Scientist: The target is an acyl carrier protein from Streptomyces: MQDLDDFVFLVSSEIGIPVTRDNVGASFDELPRWDSMLMLALLVMLERETQRRIAVPDALESTSLLDLYELAVAP

The starting antibody Fv, numbered sequentially along each chain, is: VH: QVQLVQSGAEVRKPGASTKVSCKASGYTSTNYAIHWVRQAPGQGLEWMGIISDYGGHTTYAQKLQGRVTMTRDTSTSTVYMELSSLRSEDTAVYYCARREDKIGSFSTALTYWGQGTLVTVSS VL: QSVLTQPSSVSGTPGQRVTISCSGSSSYILSGSLNWYQQLPGTAPKLLIYGNNKRPSGVPDRFSGSKSGTSASLAISGLQSEDEADYYCAALDQTKNTVVFGGGTKLTVL

A model of the two together, with the target as the first chain:
Amino acid sequence: MQDLDDFVFLVSSEIGIPVTRDNVGASFDELPRWDSMLMLALLVMLERETQRRIAVPDALESTSLLDLYELAVAP
Amino acid sequence: QVQLVQSGAEVRKPGASTKVSCKASGYTSTNYAIHWVRQAPGQGLEWMGIISDYGGHTTYAQKLQGRVTMTRDTSTSTVYMELSSLRSEDTAVYYCARREDKIGSFSTALTYWGQGTLVTVSS
Amino acid sequence: QSVLTQPSSVSGTPGQRVTISCSGSSSYILSGSLNWYQQLPGTAPKLLIYGNNKRPSGVPDRFSGSKSGTSASLAISGLQSEDEADYYCAALDQTKNTVVFGGGTKLTVL
Repeated sequence: MQDLDDFVFLVSSEIGIPVTRDNVGASFDELPRWDSMLMLALLVMLERETQRRIAVPDALESTSLLDLYELAVAP
Repeated sequence: QVQLVQSGAEVRKPGASTKVSCKASGYTSTNYAIHWVRQAPGQGLEWMGIISDYGGHTTYAQKLQGRVTMTRDTSTSTVYMELSSLRSEDTAVYYCARREDKIGSFSTALTYWGQGTLVTVSS
Repeated sequence: QSVLTQPSSVSGTPGQRVTISCSGSSSYILSGSLNWYQQLPGTAPKLLIYGNNKRPSGVPDRFSGSKSGTSASLAISGLQSEDEADYYCAALDQTKNTVVFGGGTKLTVL
């Protein structure tokens, strides 16, 4: 999906986490350079890019970047 | 309004290094990664690399790995690109560039470009 | 040799519709967004099309983009003399987290 591929690139390029389509579904604990403080930066980026609010409790239940992406783009 | 202002033209000898600066101004300019793109005379655009906003992480084009270093000084909103072991084929205009703030849709496109810096490598 | 292939030149006359192609060497190089840049002589590139087919503010609607499979196209309708420029497509290499530019196309308005 085009938007997912763009999201993956933006996380890698803007945030600096080495993520690709192959590991976007990996648990946060498995991602290189993952730091739990990055969650806020990611939520700010996702809300800006999608123009949608993400409920913090839902975000905190996420275990991967893919989960966050799917929350941000869900209907 | 976002502006990217680059340092001036340089002349260097083969084997030397060059360091080009790119200073961002405008609101929220420190929130974005900076790309570097070069263009040799009469040639196309060549992507060189990127330095992220968070943590200053870099990814370089494979061709340039080992010769290019990008750094960031967040206190001055300035990014630097240093290219070492210069060769005549490194003669080019060097641009810094950055993506658009938003208009929702994960845009990866480079909206803001610096004015370019000519680096000439001549013996 | 570029991963994104463009014709080296195209030409047209004022009022015509011309297209510039951009072909990827593999399907995943074009799986993300494809962007187009216009470069007038002696100037920095200017974003022309983003997200395959979207125009930034200030770009006339006679410029349009499309993407299908491993191929993308920039179309210019109602060709004008000021459209004479170099045009570049750009895509993401997702395996390396890098950006790739096409080789560029010189558009001549006859």

Colleague: Every structure and binding effect we discuss is computed, not measured.

Scientist: What happens with VH I103A and VL S31H?

Colleague: That variant comes out ahead in the prediction and becomes the running best. In CDR-H3, I103 has no steady contact, whereas the smaller alanine rests against target Q51. In CDR-L1, serine's hydrogen bond to target D5 gives way to one from histidine to R21. Either mutation could be responsible.

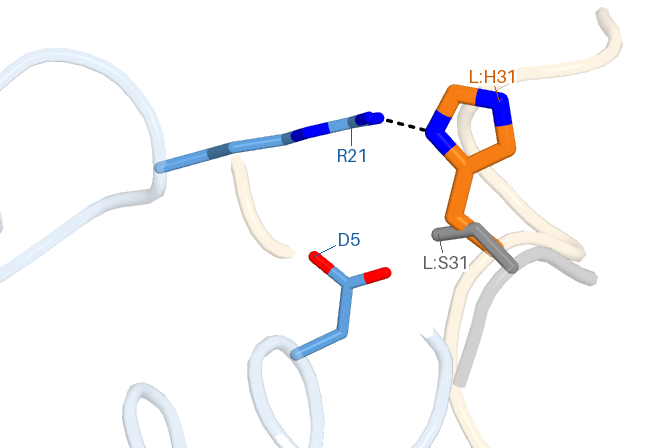
VL S31H beside target D5 and R21, with the old side chain gray, the new one orange and target residues blue. Dashes in these pictures mark polar contacts in a single prediction; a bond that most other predictions lack is treated as absent in the text.

Scientist: And VH K102Y with VL S33T?

Colleague: The calculation disfavors them, so neither stays. VH 102 only grazes target E49 either way. VL S33 hydrogen-bonds to target Q2 and D6, also using its backbone for D6. Threonine keeps a bond to D6 and packs there, but loses the others, which may be the cost.

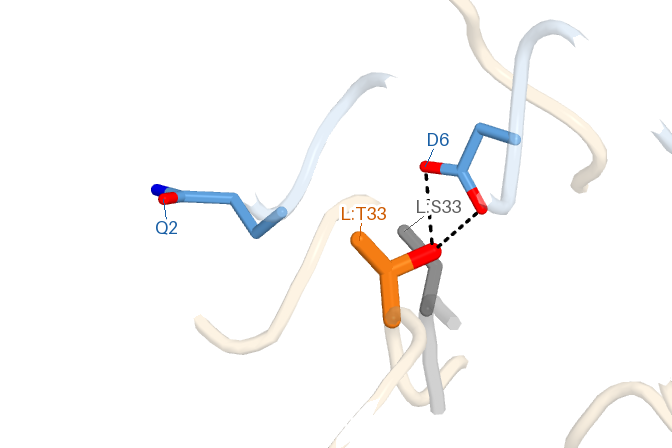
VL S33T with target Q2 and D6.

Scientist: How about VH A33T and VH R99M?

Colleague: This pair falls behind the running best in the prediction. A33, in CDR-H1, packs on target E14 and bonds to it through its backbone, while threonine hardly reaches it. R99, in CDR-H3, forms salt bridges with target E14 and E49; neutral methionine retains only the packing on L10. A new hydrogen bond from VH N31 to E14 apparently cannot compensate.

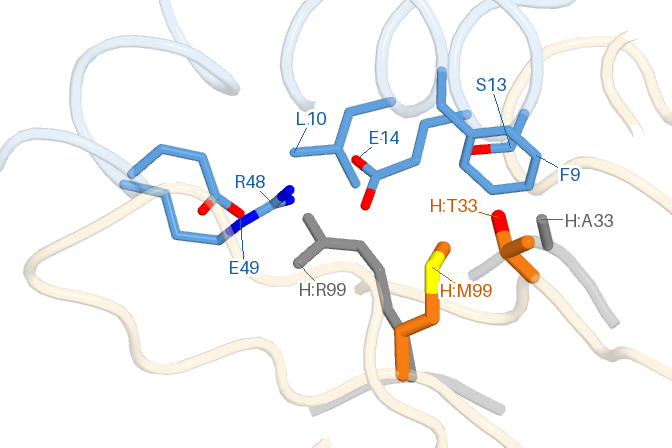
VH R99M and A33T with target F9, L10, S13, E14, R48 and E49.

Scientist: What do two prolines in CDR-H3 do, VH F106P and S107P?

Colleague: They are favored by the calculation and carry forward, with a shifted pose. F106 covers a broad target patch including F7, L10, L46 and Y69, whereas P106 lies against Q2. S107 makes little contact, but P107 packs on target D6, F9 and L10. VH I50 also gains F9 and VH H57 gains I15, while VH A33 loses E14. Prolines restrict the backbone, so they may hold the loop in a shape that suits this face.

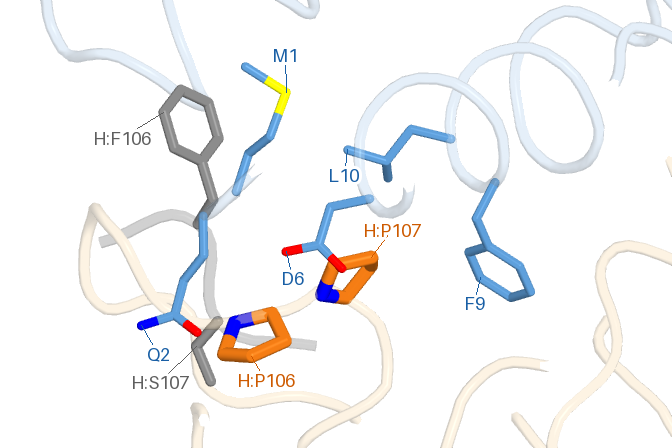
VH F106P and S107P with target M1, Q2, D6, F9 and L10, the old binder laid onto the new pose.

Scientist: What about VH T111A and VL L92I?

Colleague: The prediction puts that variant ahead, making it the running best. VH 111 has no steady contact before or after, and VL 92, in CDR-L3, packs on target D5 and F9 either way. Elsewhere, the backbones of VL G32, S33 and G51 gain hydrogen bonds to target D5, D3 and Q2, respectively. The benefit may be indirect, through how VL sits.

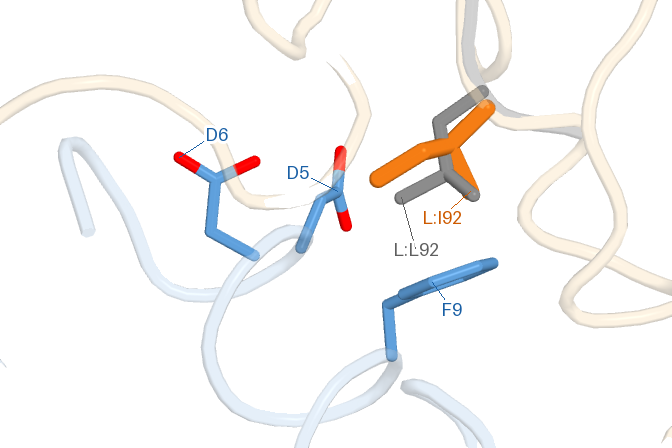
VL L92I with target D5, D6 and F9.

Scientist: Suppose we make VH R99K and VH P106R.

Colleague: The result comes out behind in the prediction. Lysine preserves the salt bridge to target E49, and R106 adds one to D6, which proline only brushes. However, those new VL backbone bonds disappear, possibly outweighing the added charge pair.

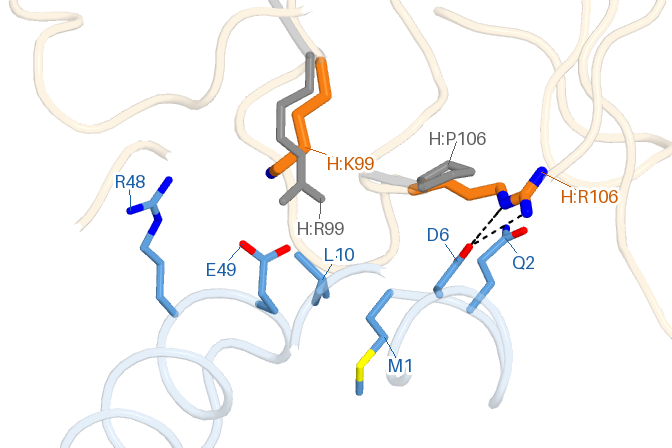
VH P106R and R99K with target M1, Q2, D6, L10, R48 and E49.

Scientist: And VL G51L with VL V99D?

Colleague: They are strongly disfavored by the calculation, and the pose is different. In CDR-L2, glycine's backbone bond to target Q2 is replaced by leucine packing on D5 and F9. In CDR-L3, V99 packs on target F9, but aspartate finds no steady partner. A charge is a poor match for that greasy ring, though leucine's bulk could also be responsible.

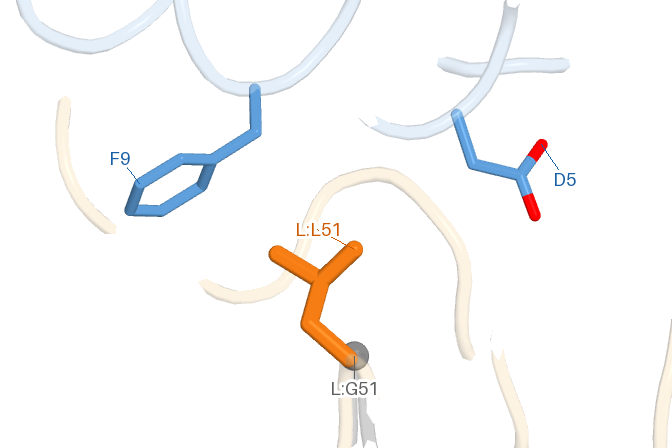
VL G51L with target D5 and F9, the old binder laid onto the new pose.

Scientist: What about VL G51A, paired with VL K54R?

Colleague: The prediction is about level, so the running best stands. Alanine packs on target Q2 in place of glycine's hydrogen bond, and VH G104 picks up a backbone bond to Q2. VL 54 remains at the fringe. A methyl group seems tolerable at VL 51.

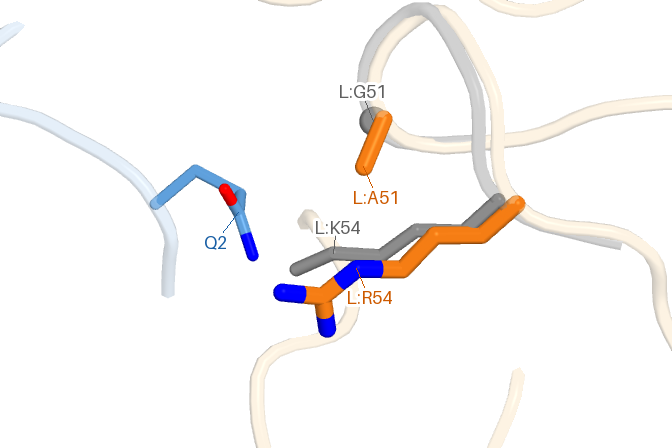
VL G51A and K54R with target Q2.

Scientist: How do VH H57Y and VH S105L fare?

Colleague: The calculation disfavors them. In CDR-H2, H57 hydrogen-bonds to the backbone of target I15; tyrosine packs on E14, I15 and G16 without that bond. L105 keeps serine's backbone bond to target M1 but adds no packing. Losing the histidine bond, along with VL G51's bond to Q2, may matter more than the contacts gained.

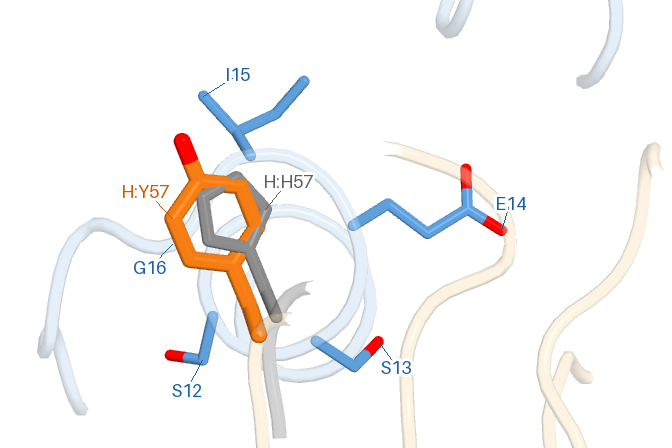
VH H57Y with target S12, S13, E14, I15 and G16.

Scientist: And VH Y54L with VH P107S?

Colleague: That variant trails in the prediction. VH 54 only skims target E14 either way. Serine at 107 hydrogen-bonds to target D6 but gives up proline's packing on F9, and VL N97 loses its bonds to the backbone of V8 and F9. This suggests that proline's nonpolar ring serves better here than a hydroxyl.

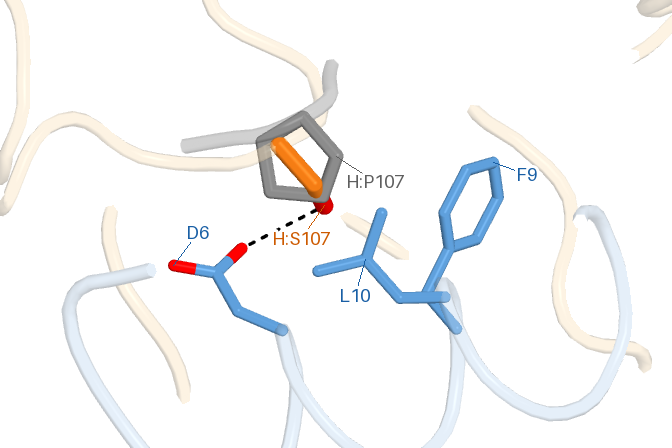
VH P107S with target D6, F9 and L10.

Scientist: What comes of VL G32S and VL T95S?

Colleague: The calculation has no real preference, and neither is kept. Serine at 32 hydrogen-bonds to target D5, as glycine's backbone does, and VL 95 stays marginal to T20. It looks like an even exchange.

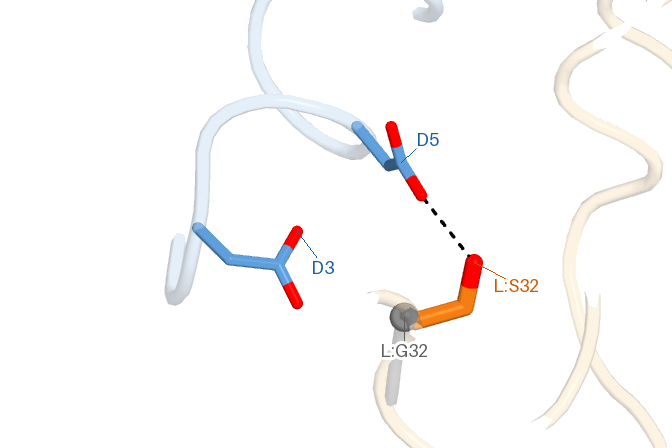
VL G32S with target D3 and D5.

Scientist: How about VH G104M and VL Q94H?

Colleague: They roughly tie with the running best in the prediction, so it stays. Both original residues make only glancing contact. Methionine packs on target T50 and histidine on R21, but this peripheral packing seems to add little.

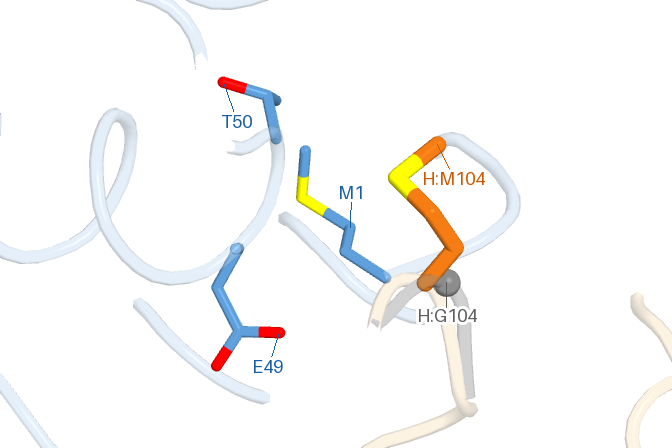
VH G104M with target M1, E49 and T50.

Scientist: And VH S105Y with VH T108L?

Colleague: This variant is disfavored by the calculation. Tyrosine keeps the backbone bond to target M1. T108 packs on target F9, whereas leucine, though more hydrophobic, has no steady contact. VL G51 and N97 also lose bonds, to target Q2 and V8. Poor fit of either larger side chain is plausible.

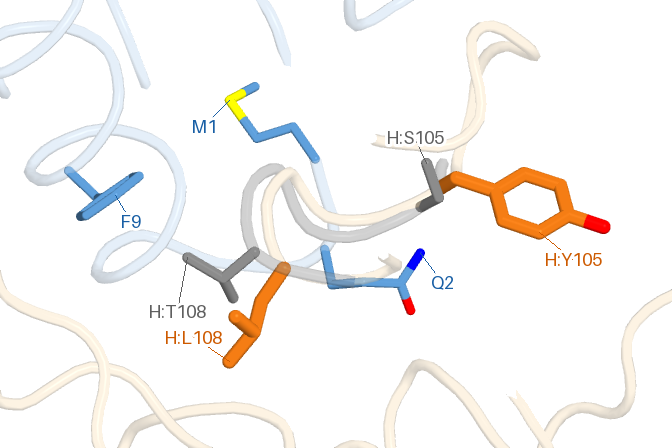
VH S105Y and T108L with target M1, Q2 and F9.

Scientist: What about VH S105T and VL N97P?

Colleague: They come out about even in the prediction and are not adopted. Threonine also keeps the bond to target M1. N97 hydrogen-bonds to target S12 and the backbone of V8, F9 and V19, while proline simply packs on V8, F9 and S12. Packing may be standing in for those bonds.

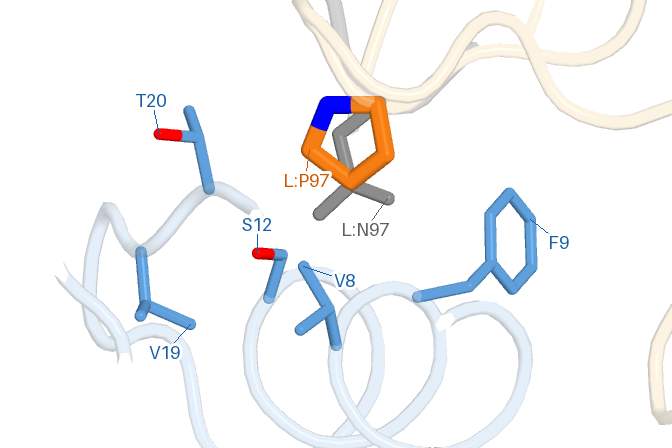
VL N97P with target V8, F9, S12, V19 and T20.

Scientist: And VL S33G with VL N52T?

Colleague: The calculation sees little difference, leaving the running best in place. Glycine retains the bond to target D3, which needs only backbone. VL 52 goes from grazing target Q2 to no steady contact. Neither original side chain seems essential in this pose.

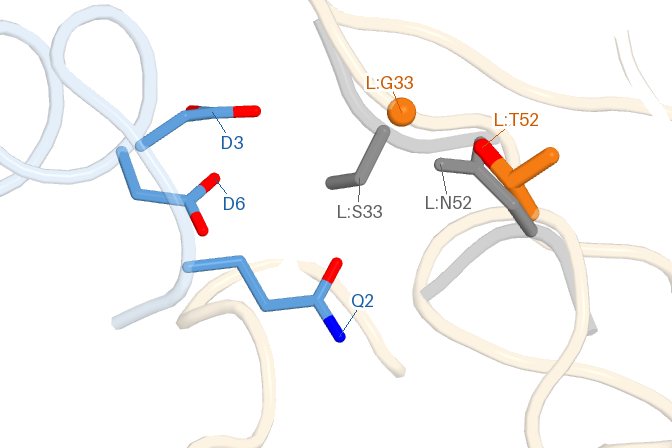
VL S33G and N52T with target Q2, D3 and D6.

Scientist: Which design is best overall?

Colleague: The one carrying VH I103A, F106P, S107P and T111A with VL S31H and L92I. It comes out far ahead of the start in the prediction, with a confidently modelled interface: VH: QVQLVQSGAEVRKPGASTKVSCKASGYTSTNYAIHWVRQAPGQGLEWMGIISDYGGHTTYAQKLQGRVTMTRDTSTSTVYMELSSLRSEDTAVYYCARREDKAGSPPTALAYWGQGTLVTVSS VL: QSVLTQPSSVSGTPGQRVTISCSGSSSYILHGSLNWYQQLPGTAPKLLIYGNNKRPSGVPDRFSGSKSGTSASLAISGLQSEDEADYYCAAIDQTKNTVVFGGGTKLTVL

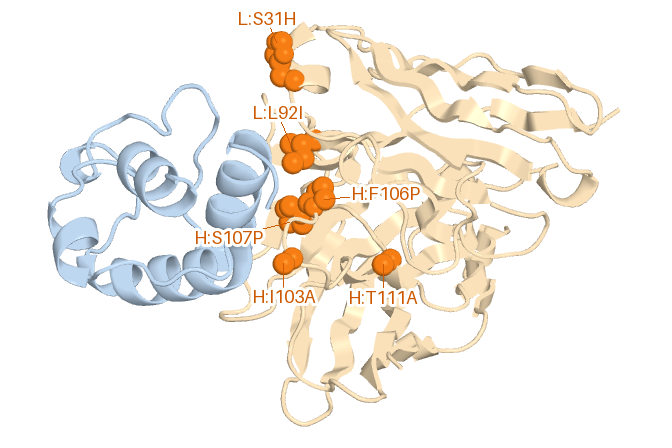
The whole final complex, with the target pale blue, the binder pale orange and side chains that differ from the start as orange spheres.

Scientist: So what does this target want from a binder?

Colleague: Since mutations come in pairs, individual preferences are inferences. The predictions favor close, uncharged packing around target F9, from VH H35, I50, P107 and T108 and VL I92 and V99. They favor prolines at VH 106 and 107, and small residues at VL 32, 33 and 51, whose backbones meet the target's N-terminal stretch.

Around that core, they favor VH R99 pairing with target E49, VH H57 bonding to the I15 backbone, and serine or threonine at VH 105, beside M1. VL 97 can meet target V8, F9 and S12 with either asparagine or proline.

The predictions argue against bulk at VL 51 or VH 105 and 108, a charge at VL 99, and new contacts that come at the expense of the packing on target F9 or the VL backbone bonds.